# Designing a minibinder against a Larkinella DUF4348 protein

The site on this DUF4348 domain-containing protein from Larkinella posed a problem of mixed chemistry. Its strands and loops set aromatic and aliphatic side chains among charges and exposed backbone groups, and an 87-residue helical minibinder had to accommodate them all.

Target sequence: MFSLLRNILLICSAFSWRSCQEKARTEKMILSQKDTIAIIETALADHELNSILYGSFPGKNMKIVSNEFVKPGYKITFNGKHVPIVNYDSTLHNPTFYPIPARFFGEVFYFKTQSDQQINIYLLYRGTGLTTDFSIKKINNKWQVTKRIFGKI

Starting binder: DDDDDDLDDRRRFFIRRMLDIFRDSDDEEYMYRQLSRIGEERSGGGDPEATSKFAEEVFRYLKEYRNGDISEEEVERKIADALRRLR

This is the structural model for those sequences.
Amino acid sequence: MFSLLRNILLICSAFSWRSCQEKARTEKMILSQKDTIAIIETALADHELNSILYGSFPGKNMKIVSNEFVKPGYKITFNGKHVPIVNYDSTLHNPTFYPIPARFFGEVFYFKTQSDQQINIYLLYRGTGLTTDFSIKKINNKWQVTKRIFGKI
Amino acid sequence: DDDDDDLDDRRRFFIRRMLDIFRDSDDEEYMYRQLSRIGEERSGGGDPEATSKFAEEVFRYLKEYRNGDISEEEVERKIADALRRLR
Repeated sequence: MFSLLRNILLICSAFSWRSCQEKARTEKMILSQKDTIAIIETALADHELNSILYGSFPGKNMKIVSNEFVKPGYKITFNGKHVPIVNYDSTLHNPTFYPIPARFFGEVFYFKTQSDQQINIYLLYRGTGLTTDFSIKKINNKWQVTKRIFGKI
Repeated sequence: DDDDDDLDDRRRFFIRRMLDIFRDSDDEEYMYRQLSRIGEERSGGGDPEATSKFAEEVFRYLKEYRNGDISEEEVERKIADALRRLR
């Protein structure tokens, strides 16, 4: 979707560009907020991911940074608990002021709708260097991880 | 030092995904900010000057790649080298 900017340039002027783009994208490749949240929750709940994170961060609560893909009003659940949505804070990214390592939180780095039944989601888990590149498909009305690639910064 | 084949593969996957994201995005300020955040993660946040230099350097490589000045293999190598320098 984001790679097809050619249509945006043809449609938009500077004063209405973002509104026009958002409306067209929503109508063509609709994912509801409910589906978007479910996909994020599916990624966070993945058993392979949690095996890795549980060993590294026992007792730590998941937080997610707000960005283009995760809005402050989203209600995201992980392990039966609400996941706080936080802003980036540059002091949290500079551990020279704090001898303790940077705080653990997740970031949705990329969220691409391939179809209304298939999404690619890319997450970074700050403090660990772990990344997850998941393909998530809707199978029998349930979102499921069908492909897992683990990376490292 | 690239002796760990599994780590090399995971880092290669990360770099390739970053290339895909940058190629598909026209928001250069967002991309620069994301490179700075990657540099902070890699360095542990202890060297803001090195983080800034990393972001500027990799952003330049990504633009050269987008312009066709360097190949995908070359930009992957350059980004991997930049990550290694951040320790």

Every structure and every effect on binding described here came from computation, not from experiment. Each round made substitutions in the incumbent, the best binder up to that point.

## Round 1: Arg42Phe

Arg42, in binder helix 3, rested against target Ile153. Predicted binding after Arg42Phe was much weaker, and the starting design remained the incumbent. The variant could not be placed reliably on the target. A rigid ring may have fitted poorly where a flexible polar chain had been.

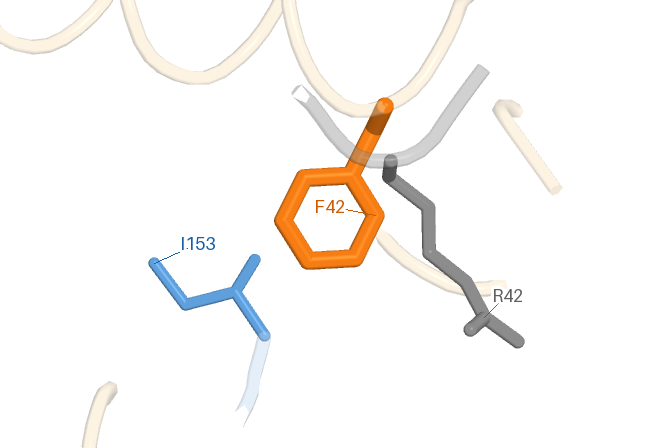
Arg42Phe beside target Ile153, with the old side chain gray, the new one orange and target residues blue. Each close-up shows one of several predicted models, with close polar atoms joined by dashes; some don't hold up in repeat predictions, and the text doesn't count them.

## Round 2: Arg37Phe

Arg37, in binder helix 3, touched target Tyr88 and formed a salt bridge with Glu107. Taken on its own, Arg37Phe appeared to disfavor modelled binding, and it was dropped. The ring lay against both target residues, but the salt bridge disappeared, as did the hydrogen bond from binder Gln34 to Glu107. This packing probably did not repay those losses.

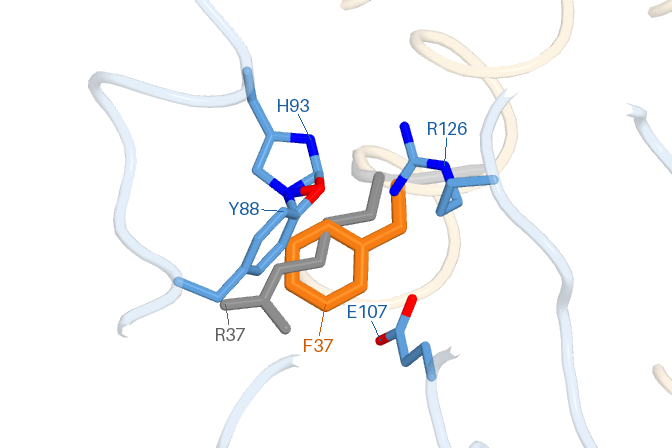
Arg37Phe with target Tyr88, His93, Glu107 and Arg126.

## Round 3: Phe14Asn

Phe14, in binder helix 2, contacted target Tyr122, Lys152 and Ile153. Phe14Asn was predicted to leave the binder less able to bind, and was discarded. Asparagine only grazed Tyr122, the binder shifted, and its Arg10 and Arg11 lost hydrogen bonds to the target backbone. The ring's bulk likely helped seat this helix.

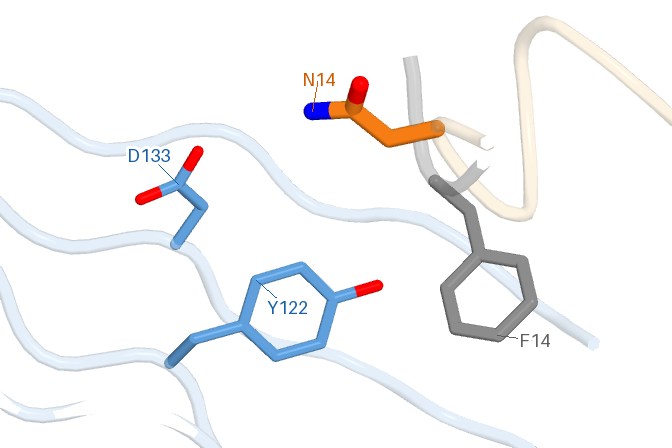
Phe14Asn near target Tyr122 and Asp133, with the old binder overlaid on the new pose.

## Round 4: Ile38Val, Glu41Trp and Gly45Tyr

Glu41, in binder helix 3, paired with target Arg126 and hydrogen-bonded to the backbone of Gly127 and Gly129. The binder's nearby Ile38 and loop residue Gly45 hardly reached the target. With Ile38Val, Glu41Trp and Gly45Tyr, the binder was expected to bind far worse, so the incumbent stood. No dependable pose emerged. Losing the glutamate's polar contacts was a plausible cause, though the three effects could not be separated.

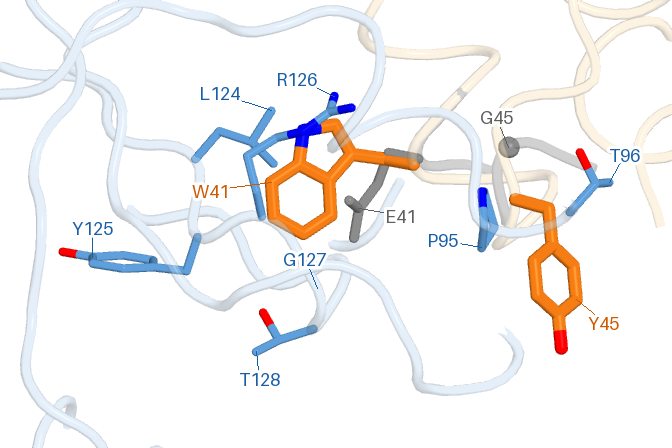
Glu41Trp and Gly45Tyr overlaid on the earlier pose, near target Pro95, Thr96 and Leu124 through Thr128.

## Round 5: Arg17Met

Arg17, in binder helix 2, lay against target Tyr110 and Tyr122 and formed a salt bridge with Asp133. Placed in the incumbent, Arg17Met gave a large favorable shift in predicted binding and was carried forward. Methionine contacted target Phe109, Tyr122 and Thr131. Binder Asp20 took over the salt bridge to target Lys112 from binder Asp24 and gained a hydrogen bond to Tyr122. This partly aromatic surface apparently preferred a flexible nonpolar chain, which costs less to remove from water than a charged one.

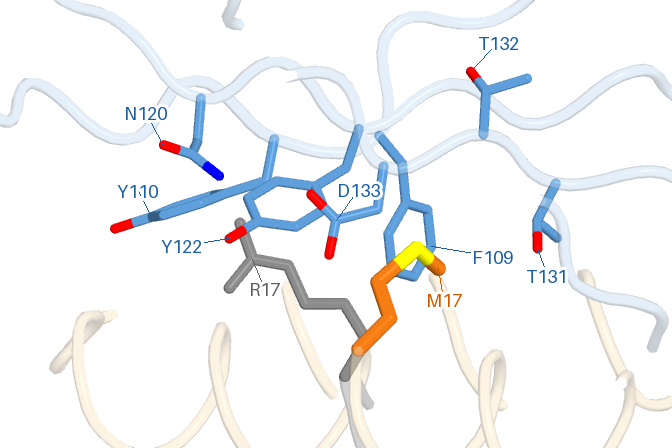
Arg17Met among target Phe109, Tyr110, Tyr122, Thr131 and Asp133.

## Round 6: Asp69Glu

Asp69, in a binder loop, had no lasting contact with the target. Computed binding after Asp69Glu was about the same, and the substitution was not kept. Glutamate also stayed clear of the interface, consistent with a conservative change at an uninvolved position.

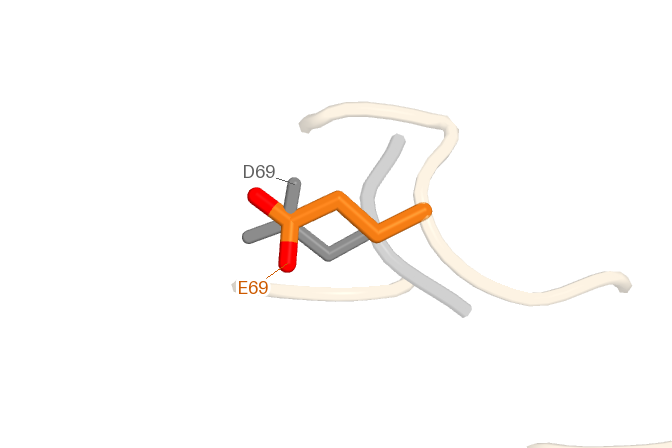
Asp69Glu, with no target residue close enough to be drawn.

## Round 7: Ile21Trp, Gln34Trp and Glu41Gln

Ile21, in binder helix 2, covered target Phe109, Tyr110 and Tyr122. In helix 3, Gln34 hydrogen-bonded to target Glu107 and Arg126, while Glu41 paired with that arginine. Taken together, Ile21Trp, Gln34Trp and Glu41Gln appeared to disfavor modelled binding strongly, and none was retained. The complex had no trustworthy pose. Crowding by two tryptophans, loss of the glutamate's charge, or both could have been responsible.

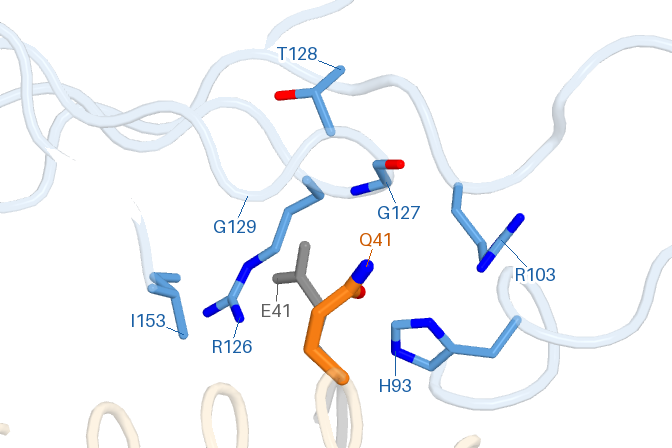
Glu41Gln overlaid on the earlier pose, near target Arg126 through Gly129 and Ile153.

## Round 8: Leu7Phe, Phe13Tyr and Met17Asn

Binder Leu7, in helix 1, touched target Lys152. In helix 2, Phe13 touched target Ile149, and Met17 met target Phe109, Tyr122 and Thr131. The variant with Leu7Phe, Phe13Tyr and Met17Asn was predicted to be much less able to bind, and was set aside. Both new rings kept their predecessors' partners, whereas Asn17 contacted Tyr122 and Asp133, and binder Asp20 lost its salt bridge. That pointed to the short polar residue at position 17 without isolating it.

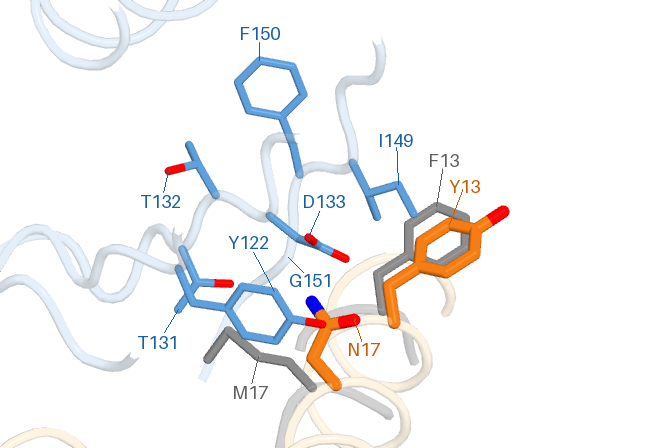
Met17Asn and Phe13Tyr with target Tyr122, Thr131 through Asp133 and Ile149 through Gly151.

## Round 9: Arg11Met

Arg11, in binder helix 2, by now only brushed target Lys152 and Ile153. With Arg11Met, the binder was expected to bind about equally well, and the incumbent stayed. Methionine merely skimmed Lys152, suggesting that neither side chain contributed much.

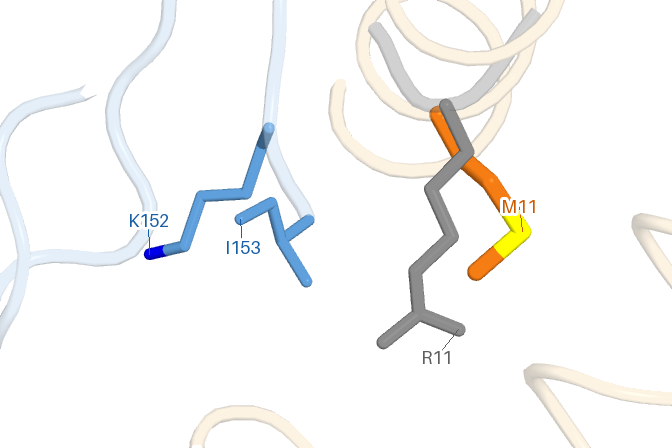
Arg11Met beside target Lys152 and Ile153.

## Round 10: Arg10Tyr and Phe13Asn

In binder helix 2, Arg10 lay on target Gly151 and Lys152, and Phe13 on target Ile149. Introduced into the incumbent, Arg10Tyr and Phe13Asn shifted predicted binding favorably, and both were adopted. Tyr10 added contact with target Phe150 and kept the backbone hydrogen bond to Lys152. Asn13 still touched Ile149 and also hydrogen-bonded to the Phe150 backbone. Either the ring or the amide could have improved the fit along this strand.

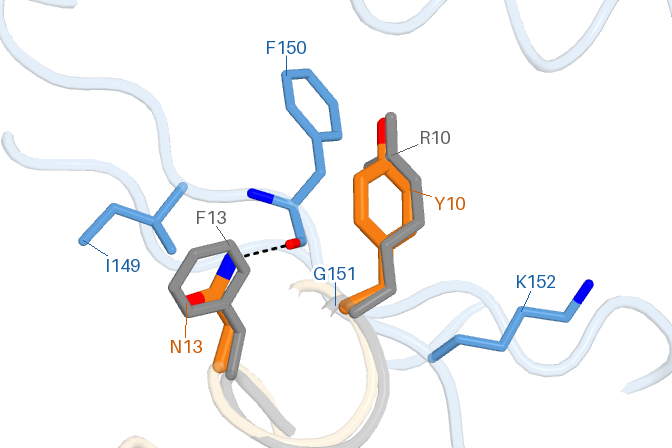
Arg10Tyr and Phe13Asn along target Ile149 through Lys152.

## Round 11: Phe14Tyr

Binder Phe14 now sat against target Thr131, Lys152 and Ile153. Modelled binding after Phe14Tyr was weaker, so phenylalanine stayed. Tyrosine had the same partners, and the contacts did not explain the loss. Its hydroxyl may have been partly buried without a hydrogen bond.

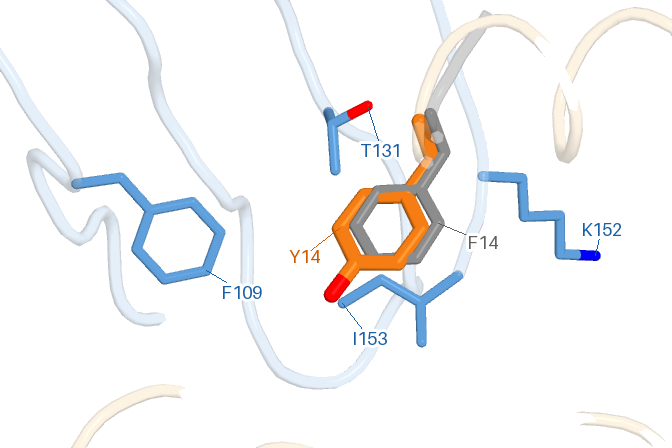
Phe14Tyr with target Phe109, Thr131, Lys152 and Ile153.

## Round 12: Asp26Asn, Gln34Leu and Arg37Met

Binder loop residue Asp26 made no steady target contact. In helix 3, Gln34 hydrogen-bonded to target Glu107 and Arg126, while Arg37 paired with Glu107 but sat near the positive charge of Arg126. As a set, Asp26Asn, Gln34Leu and Arg37Met appeared to favor computed binding, and all three entered the incumbent. Leu34 retained contact with target Phe109, and Met37 reached Phe109 and Leu124. Nonpolar packing and relief of charge repulsion may have outweighed the lost polar bonds, although no single substitution could be credited.

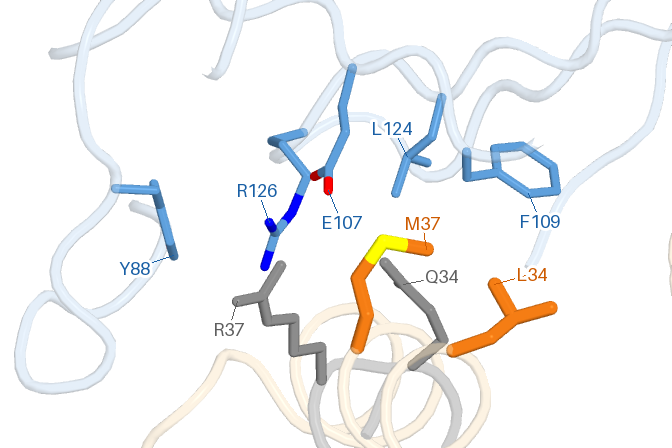
Arg37Met and Gln34Leu with target Tyr88, Glu107, Phe109, Leu124 and Arg126.

## Round 13: Asn13Gln, Arg42Glu and Leu83Gln

Binder Asn13 hydrogen-bonded to the backbone of target Phe150. Binder Arg42 rested on target Ile153, which Leu83 in helix 5 scarcely reached. Asn13Gln, Arg42Glu and Leu83Gln were predicted to leave the binder about as able to bind, and were not adopted. All of those contacts persisted. The tolerated charge reversal suggested that position 42 did not need a positive charge.

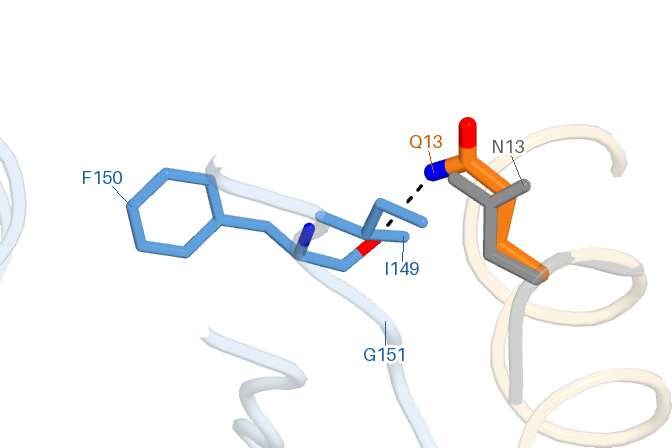
Asn13Gln beside target Ile149, Phe150 and Gly151.

## Round 14: Glu41Ile and Arg42Gln

Binder Glu41 paired with target Arg126 and hydrogen-bonded to the backbone of Gly127, Thr128 and Gly129, while binder Arg42 touched target Ile153. With Glu41Ile and Arg42Gln, the binder was expected to bind worse, and the incumbent held. Ile41 contacted only Ile153, which Gln42 just grazed. Losing the carboxylate's hold on the loop seemed the likelier cause, since position 42 had already tolerated another polar residue.

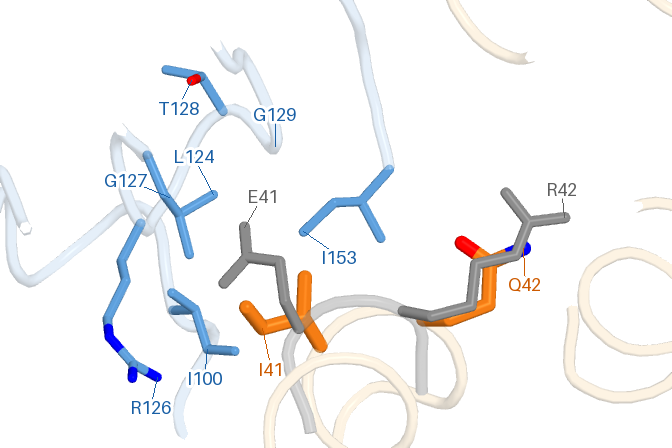
Glu41Ile and Arg42Gln with target Leu124, Arg126 through Gly129 and Ile153.

## Round 15: Arg33Lys

Arg33, in binder helix 3, formed a salt bridge with target Glu68. Placed in the incumbent, Arg33Lys left predicted binding roughly where it was, so arginine remained. Lysine made the same bridge, implying that either positive side chain could serve.

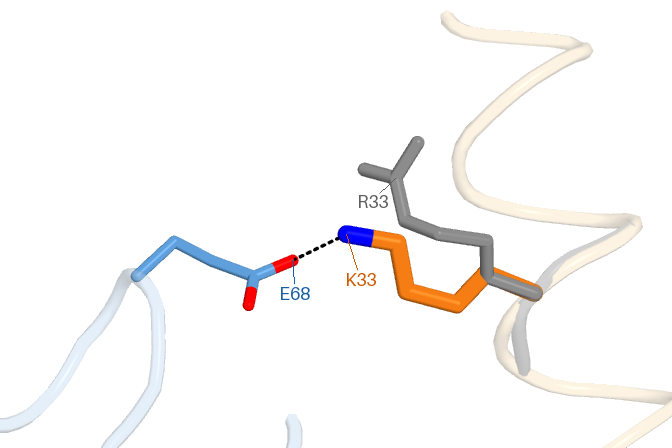
Arg33Lys beside target Glu68, with the old binder overlaid on the new pose.

## Round 16: Arg11Leu, Phe14Tyr and Arg33Phe

Binder Arg11 was peripheral, Phe14 contacted target Thr131 and Gly151 through Ile153, and binder Arg33 paired with target Glu68. Predicted binding after Arg11Leu, Phe14Tyr and Arg33Phe was much weaker, and the set was rejected. The pose shifted, Phe33 found no steady partner, and Tyr14 kept only Thr131 and Ile153. Binder Met17 also lost target Ile149 and Phe150. Phe14Tyr had been unfavorable alone, and the missing salt bridge may have compounded its effect.

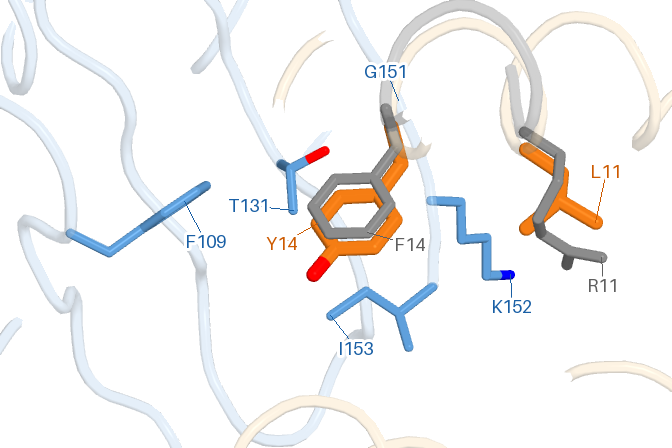
Phe14Tyr and Arg11Leu with target Phe109, Thr131 and Gly151 through Ile153.

## What the target wanted from a binder

The best design came from round 12 and was predicted to bind far better than the start. It carried Arg10Tyr, Phe13Asn, Arg17Met, Asp26Asn, Gln34Leu and Arg37Met.

Final binder: DDDDDDLDDYRRNFIRMMLDIFRDSNDEEYMYRLLSMIGEERSGGGDPEATSKFAEEVFRYLKEYRNGDISEEEVERKIADALRRLR

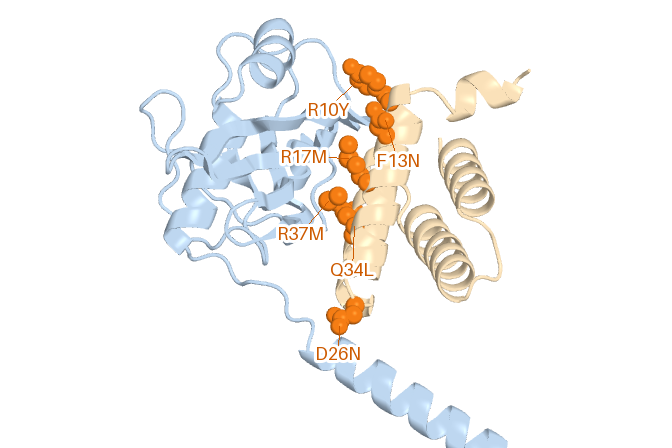
The whole final complex, with the target pale blue, the binder pale orange and side chains that differ from the start as orange spheres.

The predictions favored a nonpolar center against the target's strands. The clearest gain was binder Met17, beside target Tyr122 and Thr131. Phe14 outperformed both alternatives, and binder Ile21, Leu34 and Met37 gathered around target Phe109, although those three were tested only in combinations.

Around that center, the predictions favored specific partners: binder Glu41 for the target loop from Arg126 to Gly129, a positive side chain at 33 for target Glu68, and Tyr10 together with an amide at 13 for the strand around target Phe150. Binder positions 11 and 69 tolerated the single changes tried.

The models argued against phenylalanine at binder position 37 or 42, and against asparagine or tyrosine at 14. Every combination that removed Glu41, Met17 or the positive charge at 33 was also predicted to bind worse.